Engineer: The target is a blue (type 1) copper domain-containing protein from Nitrososphaerota: MKQTIKENTVDIVGIESPFFSPNIINVLPRQTITFDNIDGNQHTITSVKAGTIEPDGKFDSKLLAPGKKFEITLNEKGTYEYFCAVHPPMRGKIIIS

The starting binder is a nanobody, numbered sequentially along its chain: QVQLQESGGGLVQAGGSLRLSCAASGRTSSILAMGWFRQAPGTEREFVAAIAWEYGSTYYADSVKGRFTISIDKAKNTVYLQMNSLKPEDTAVYYCAALSLDESGGAKAYWGQGTQVTVSS

In silico complex, binder last:
């Protein structure tokens, strides 16, 4: 069964690079962004102050089990860095423009 | 809940060195990372350095790269900050922080009470 490409979807791939696919996604304001955990491990999608490990409170999926999805919308234009709080090297960016 | 105990702050001459320590206690099995932030009077708290608990990956603010080194002792649940080549602009209260998962699985930061570092010219 072939998986179709979904617009505004980030796959959570795993603890090896690239971690997320795509690792940078461009989305219009108020459009739904879907994170799909296709890895066998639990992960989080946690918004973080850029270049740090401090959550900034803009979004947090909490622990997201294999096969589960997390959806958000972001209204303000800008760049939002996120990471997996369990695996801090796993980082991605959302650009709202 | 995680409790953090900082030590090692003090007064030091410019160009000198100081080593900060922060020991974690309580629910330490859920710690994902530890780090240091600082705040000078009249400024916002700023990130200094952090280390990922599982992988040992390190992160530094540009202002401290090459001068500060973060390290951990997992057996003691302790993070260290070696501060070399100190400058008067490094003067601040330094706060230890731990990133941990709370009971709902969300990420939460825990903070120490802070330790004063004063660098005289």
């Amino acid at each position: 069964m072939k998986q179709t490409i979904k617009e505004n979807t980030v796959d959570i791939v795993g603890i090896e690079s690239p971690f997320f696919s795509p690792n940078i996604i461009n989305v219009l304001p108020r459009q739904t962004i879907t994170f799909d955990n296709i890895d066998g491990n639990q992960h989080t999608i946690t918004s973080v102050k850029a270049g740090t490990i401090e959550p900034d409170g803009k979004f947090d999926s909490k622990l997201l089990a294999p096969g589960k999805k997390f959806e958000i919308t972001l209204n303000e234009k800008g760049t939002y860095e996120y990471f997996c709080a369990v695996h801090p090297p796993m980082r991605g960016k959302i650009i709202i423009s | 809940q995680v409790q953090l105990q900082e030590s090692g702050g003090g007064l030091v001459q410019a160009g000198g060195s100081l080593r900060l320590s922060c020991a974690a206690s309580g629910r330490t099995s859920s710690i994902l990372a530890m780090g240091w932030f600082r705040q000078a009077p009249g400024t916002e708290r700023e990130f200094v350095a952090a280390i990922a608990w599982e992988y040992g990956s390190t992160y530094y603010a540009d202002s401290v790269k090459g001068r500060f080194t973060i390290s951990i002792d997992k057996a003691k649940n302790t993070v260290y900050l070696q501060m070399n080549s100190l400058k008067p602009e490094d003067t601040a209260v330094y706060y230890c922080a731990a990133l941990s998962l709370d009971e709902s699985g969300g990420a939460k930061a825990y903070w120490g009470q802070g330790t004063q570092v004063t660098v005289s010219s």

Where does it sit?

Analyst: Mostly on target loops, around Ile53 to Pro55, Asp60 to Leu63 and Ala85 to Pro89. All structures and binding outcomes here are computed, not measured. Each design is compared with the reference, the best so far, and every change is in the binder.

Engineer: What about p.Ala50Ile with p.Leu101Phe? Ala50 in CDR2 rests on target Ile53, and Leu101 in CDR3 on target Leu63.

Analyst: The score is about level, so the reference stays. Ile50 adds target Pro88 and Phe101 adds Thr44, but a backbone hydrogen bond to Leu63 disappears, perhaps offsetting the extra packing.

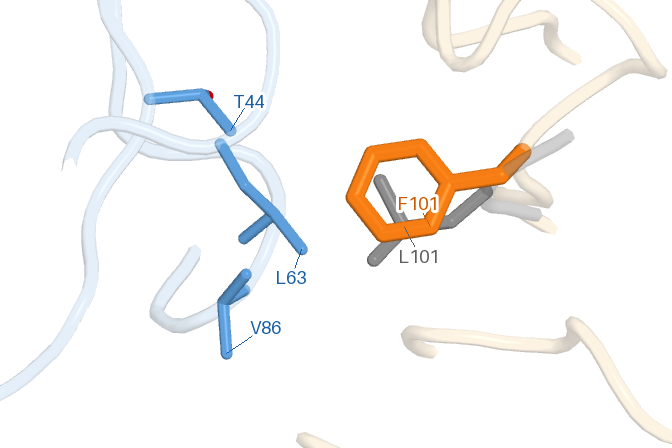
The change p.Leu101Phe near target Thr44, Leu63 and Val86, with the old side chain gray, the new orange and target residues blue. In every panel, a dashed line is a polar contact in that particular model; the discussion ignores those that don't recur across predictions.

Engineer: And p.Gly105Gln with p.Ala107His? These CDR3 backbones hydrogen-bond to target Leu63 and Asp60, respectively.

Analyst: The modelled interaction gets much weaker, and the binder cannot be placed reliably. Either larger side chain might crowd this closely fitted loop.

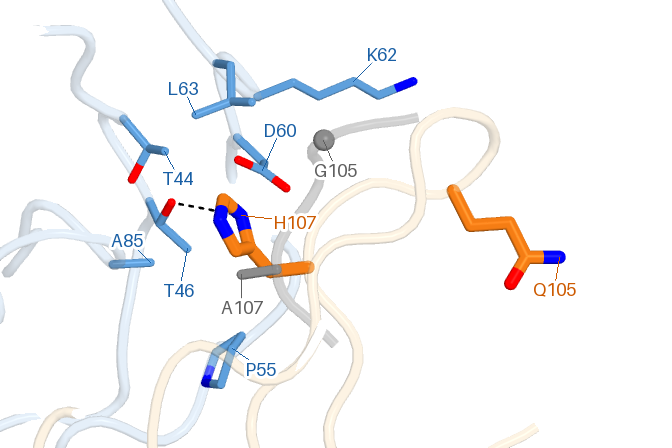
The changes p.Gly105Gln and p.Ala107His near target Asp60, Lys62 and Leu63.

Engineer: Ala52 in CDR2 lies against target Pro88. How does p.Ala52Val fare?

Analyst: It is inferior by the score. Valine still meets Pro88 and gains no partner, so its branching may fit poorly.

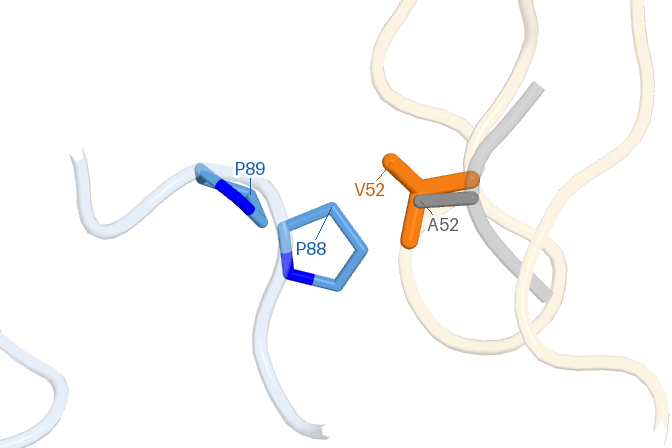
The change p.Ala52Val beside target Pro88 and Pro89.

Engineer: Take p.Leu32Val with p.Gly106Asp. Leu32 in CDR1 covers target Ala85 and Val86, while Gly106 in CDR3 grazes Asp60 and Lys62.

Analyst: That design is far inferior by the score, with no dependable pose. Valine may fall short, or the new aspartate may repel target Asp60.

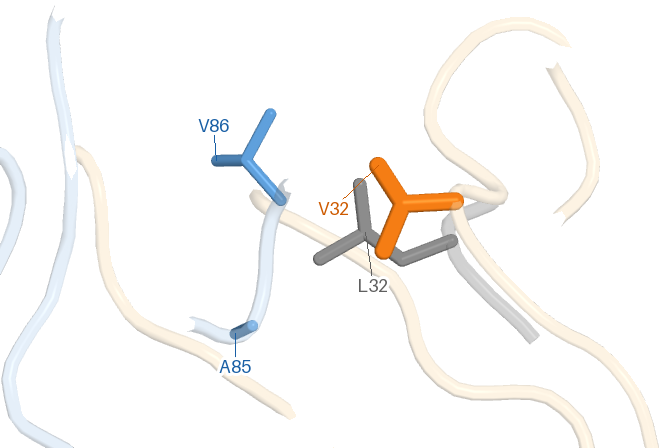
The change p.Leu32Val near target Ala85 and Val86.

Engineer: What of p.Ala33Tyr with p.Tyr59Asp? Ala33 in CDR1 brushes target Ile53; Tyr59 in CDR2 packs against it and hydrogen-bonds to the target's Pro88 backbone.

Analyst: The modelled interaction weakens greatly, leaving the placement uncertain. Crowding at 33 or a charge against nonpolar surface at 59 could each explain it.

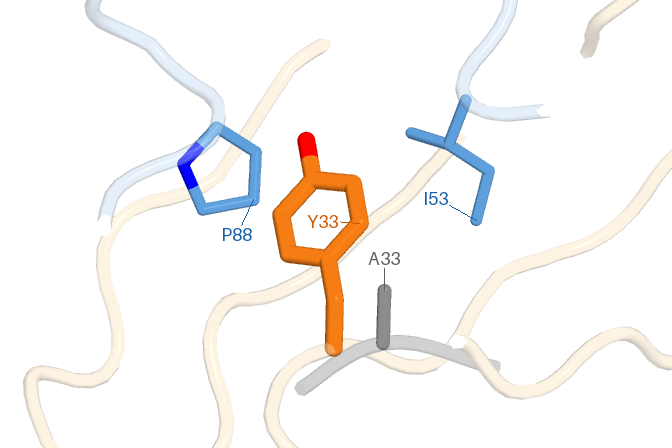
The change p.Ala33Tyr near target Ile53 and Pro88.

Engineer: Suppose Leu32, on target Ala85 and Val86, changes alone, as p.Leu32Trp?

Analyst: By the score, it is inferior. Tryptophan keeps only Val86, and binder Leu99 loses target Ile53, suggesting the large ring disturbs nearby packing.

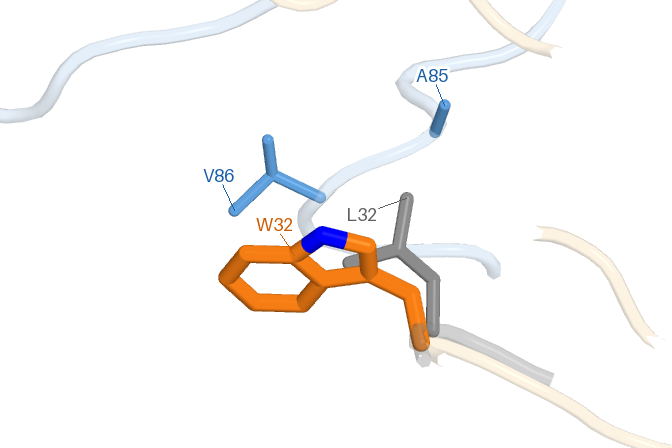
The change p.Leu32Trp beside target Ala85 and Val86.

Engineer: Consider p.Ser29Asp with p.Ala107Val. Ser29 in CDR1 has no lasting contact, and Ala107 has its backbone bond to target Asp60.

Analyst: The modelled interaction gets stronger, and this becomes the reference. Val107 keeps that bond and adds target Thr46 and Ala85, while binder Phe37 and Phe47 reach target Ile53, though hydrogen bonds to Lys62 and Leu63 go. Asp29 stays clear of the target. Valine filling a small space is plausible, but neither change is isolated.

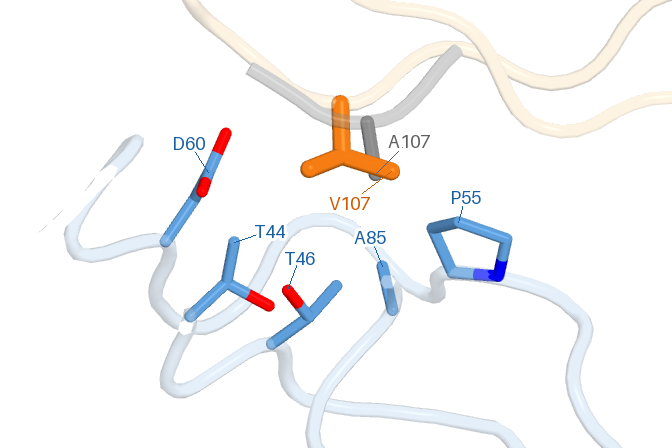
The change p.Ala107Val near target Thr46, Asp60 and Ala85.

Engineer: How about p.Leu99Ile with p.Gly106Tyr? Leu99 in CDR3 touches target Ile53, Pro55 and Phe83; Gly106 only skims Asp60 and Lys62.

Analyst: This design is far superior by the score, and both changes carry forward. Ile99 holds target Ile53 with fewer contacts overall, while Tyr106 lies against Asp60 and Lys62, and Val107 also packs against Asp60. Isoleucine's shape or the ring's added surface could be responsible.

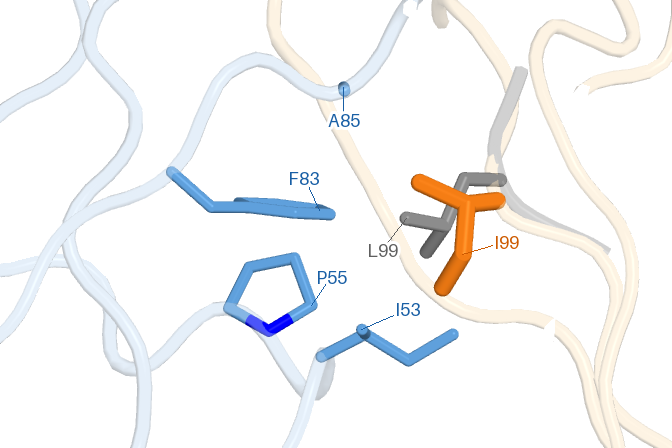
The change p.Leu99Ile near target Ile53, Pro55, Phe83 and Ala85.

Engineer: Met34 in CDR1 makes no sustained target contact. What does p.Met34Val do?

Analyst: It strengthens the modelled interaction and joins the reference. Valine makes no steady contact either, so the contacts offer no explanation. This position usually faces the nanobody's core and might influence how CDR1 sits.

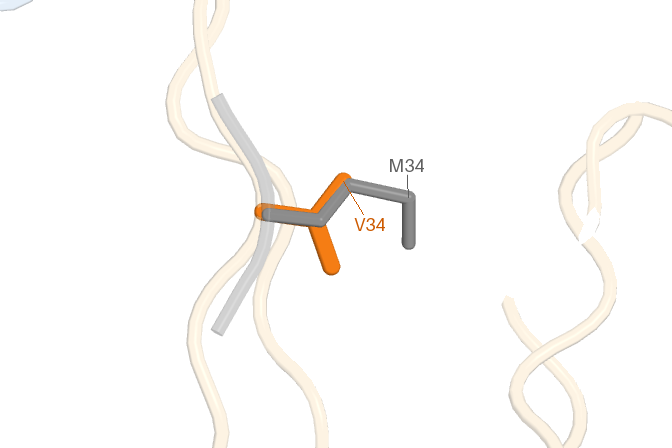
The change p.Met34Val, with no target residue close enough to draw.

Engineer: Now p.Thr58Ile with p.Tyr106Pro? Thr58 in CDR2 grazes target Pro89, and Tyr106 covers Asp60 and Lys62.

Analyst: The pair is inferior by the score. Ile58 remains marginal, Pro106 keeps only Asp60, and binder Ser104 loses its backbone bond to target Lys62. Proline may distort the loop, although Ile58 could contribute.

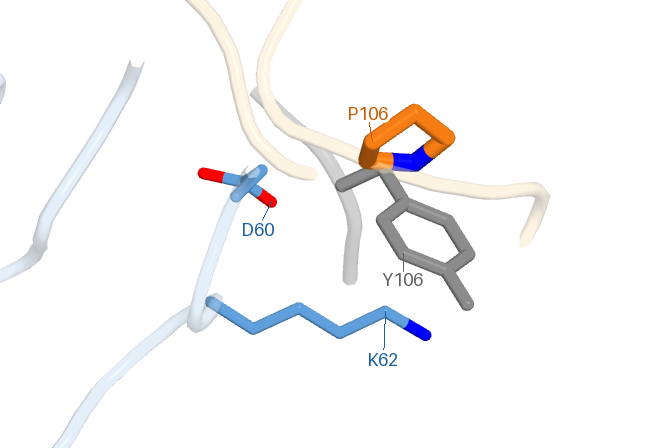
The change p.Tyr106Pro beside target Asp60 and Lys62.

Engineer: Ser104 in CDR3 makes that backbone bond to target Lys62. What happens with p.Ser104Gln?

Analyst: The modelled interaction is essentially unchanged, so serine stays. The bond persists, probably because it needs no particular side chain.

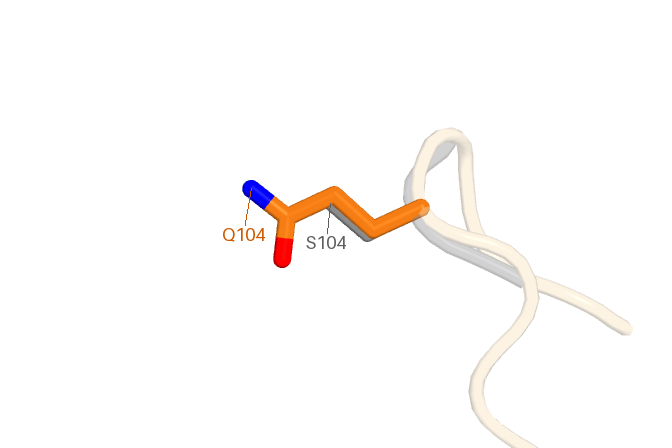
The change p.Ser104Gln, with no target residue near enough to show.

Engineer: And p.Tyr55Phe with p.Tyr106Gly? Tyr55 in CDR2 rests on target Val86 and His87, and Tyr106 on Asp60 and Lys62.

Analyst: The score hardly moves, and the reference stands. Phe55 keeps both partners, while Gly106 makes only glancing contact. Unless the changes offset each other, both the hydroxyl at 55 and the ring at 106 are dispensable, hinting that Ile99 mattered more in the earlier gain.

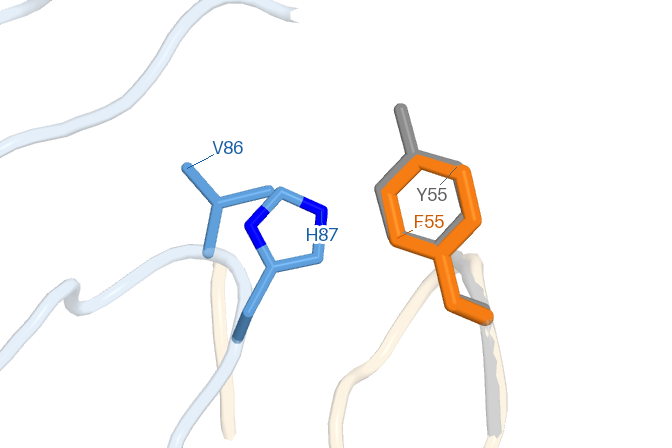
The change p.Tyr55Phe beside target Val86 and His87.

Engineer: What about p.Gly105Arg with p.Ala109Leu, both in CDR3? Gly105 now just brushes target Lys62, and Ala109 brushes Pro55.

Analyst: A much weaker modelled interaction results. Leu109 packs against target Glu54 and Pro55, but binder Phe37 loses target Thr52, and Arg105 gains nothing. Leucine may act as a wedge, or the loop may need glycine's flexibility.

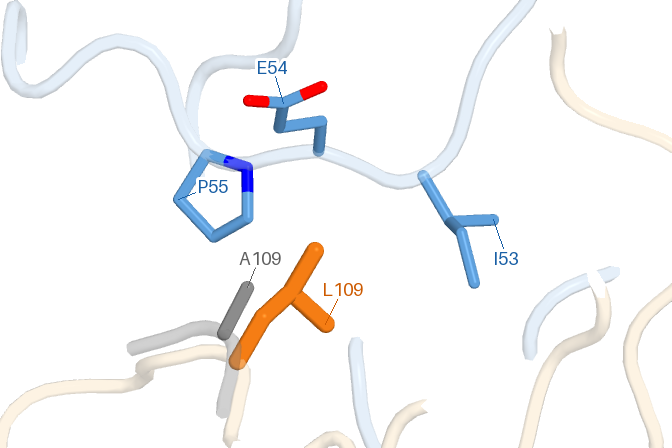
The change p.Ala109Leu near target Ile53, Glu54 and Pro55.

Engineer: And p.Ala52Leu with p.Ala109Ile? Here Ala52 lightly touches target Val86 and Pro88, and Ala109 lightly touches Pro55.

Analyst: By the score, this is far inferior. Ile109 meets target Ile53 and Pro55, but the binder shifts, losing Leu32's contact with target Val86 and Ala33's with Pro88. Leu52 makes little contact. Added bulk at either position probably displaces the binder.

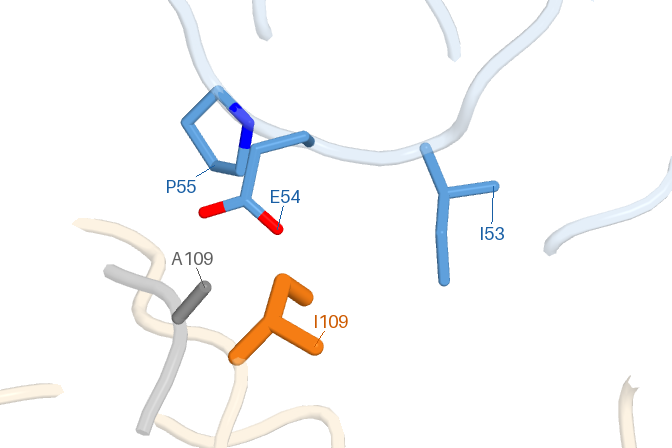
The change p.Ala109Ile near target Ile53, Glu54 and Pro55.

Engineer: Tyr59 now lies on target Pro88, Pro89 and Arg91, hydrogen-bonding to the arginine. How does p.Tyr59Ile compare?

Analyst: It is about even by the score, and tyrosine stays. Isoleucine retains only Pro88, so nonpolar contact there may suffice without the hydrogen bond.

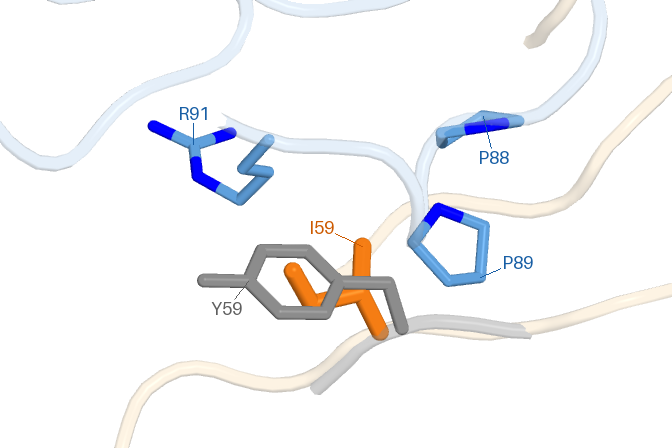
The change p.Tyr59Ile near target Pro88, Pro89 and Arg91.

Engineer: Take p.Gly35Ser with p.Tyr59Arg. Gly35 in CDR1 skims target Ile53, and Tyr59 has those same partners.

Analyst: The modelled interaction becomes far weaker. Arg59 leaves the prolines and sits close to target Arg91, a likely repulsion. Ser35 meets target Ile53 while binder Phe47 loses it, so crowding may contribute too.

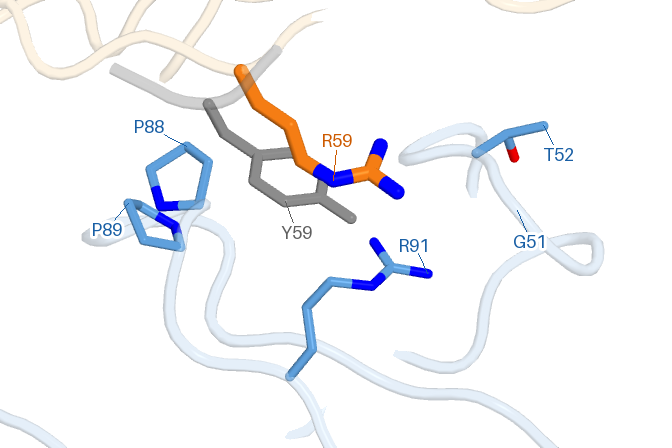
The change p.Tyr59Arg near target Pro88, Pro89 and Arg91.

Engineer: What about p.Tyr55Lys with p.Ser104Gln? Tyr55 covers target Val86 and His87, and Ser104's backbone bonds to Lys62.

Analyst: This design is inferior by the score. Lys55 leaves both partners for target Ile15, while Gln104 keeps the bond. Since glutamine alone is neutral, losing the ring at 55 is the likely cause.

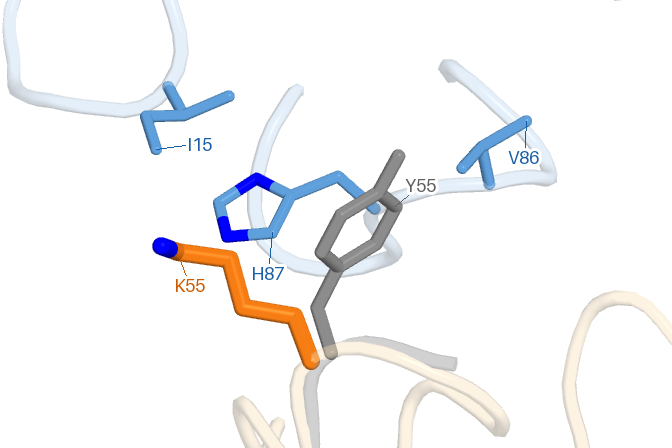
The change p.Tyr55Lys near target Ile15, Val86 and His87.

Engineer: Which design is best overall?

Analyst: The one carrying p.Ser29Asp, p.Met34Val, p.Leu99Ile, p.Gly106Tyr and p.Ala107Val. It is far superior to the start by the score, with a confidently predicted interface: QVQLQESGGGLVQAGGSLRLSCAASGRTDSILAVGWFRQAPGTEREFVAAIAWEYGSTYYADSVKGRFTISIDKAKNTVYLQMNSLKPEDTAVYYCAAISLDESGYVKAYWGQGTQVTVSS

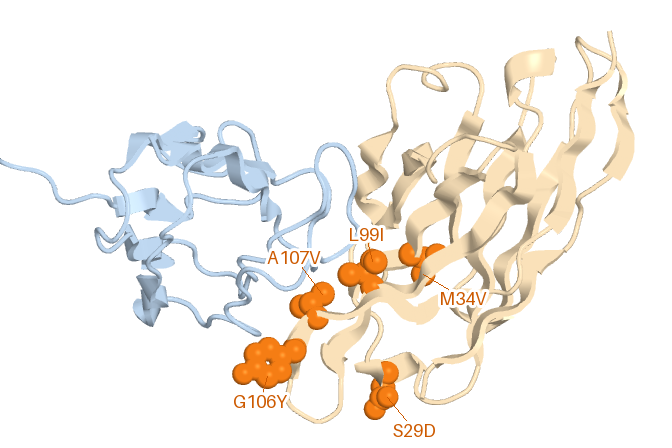
The final complex, target pale blue and binder pale orange, with side chains that differ from the start as orange spheres.

Engineer: So what does this target want?

Analyst: The predictions favor closely fitted nonpolar contact. Target Ile53 is surrounded by binder Phe37, Phe47, Ala50 and Ile99. The target's Ala85 to Pro89 stretch suits leucine at binder position 32, alanine at 52, an aromatic ring at 55, and tyrosine or isoleucine at 59. Target Asp60 and Lys62 take backbone hydrogen bonds from CDR3, where Val107 adds compact packing and 106 accepts tyrosine or glycine. Away from the interface, valine is favored at 34.

They disfavor tryptophan at 32, added bulk at 52 and lysine at 55. With less certainty, since the evidence comes from paired changes, avoid charge at 59, aspartate or proline at 106, histidine at 107, and enlarging the small residues at 33, 35, 105 and 109.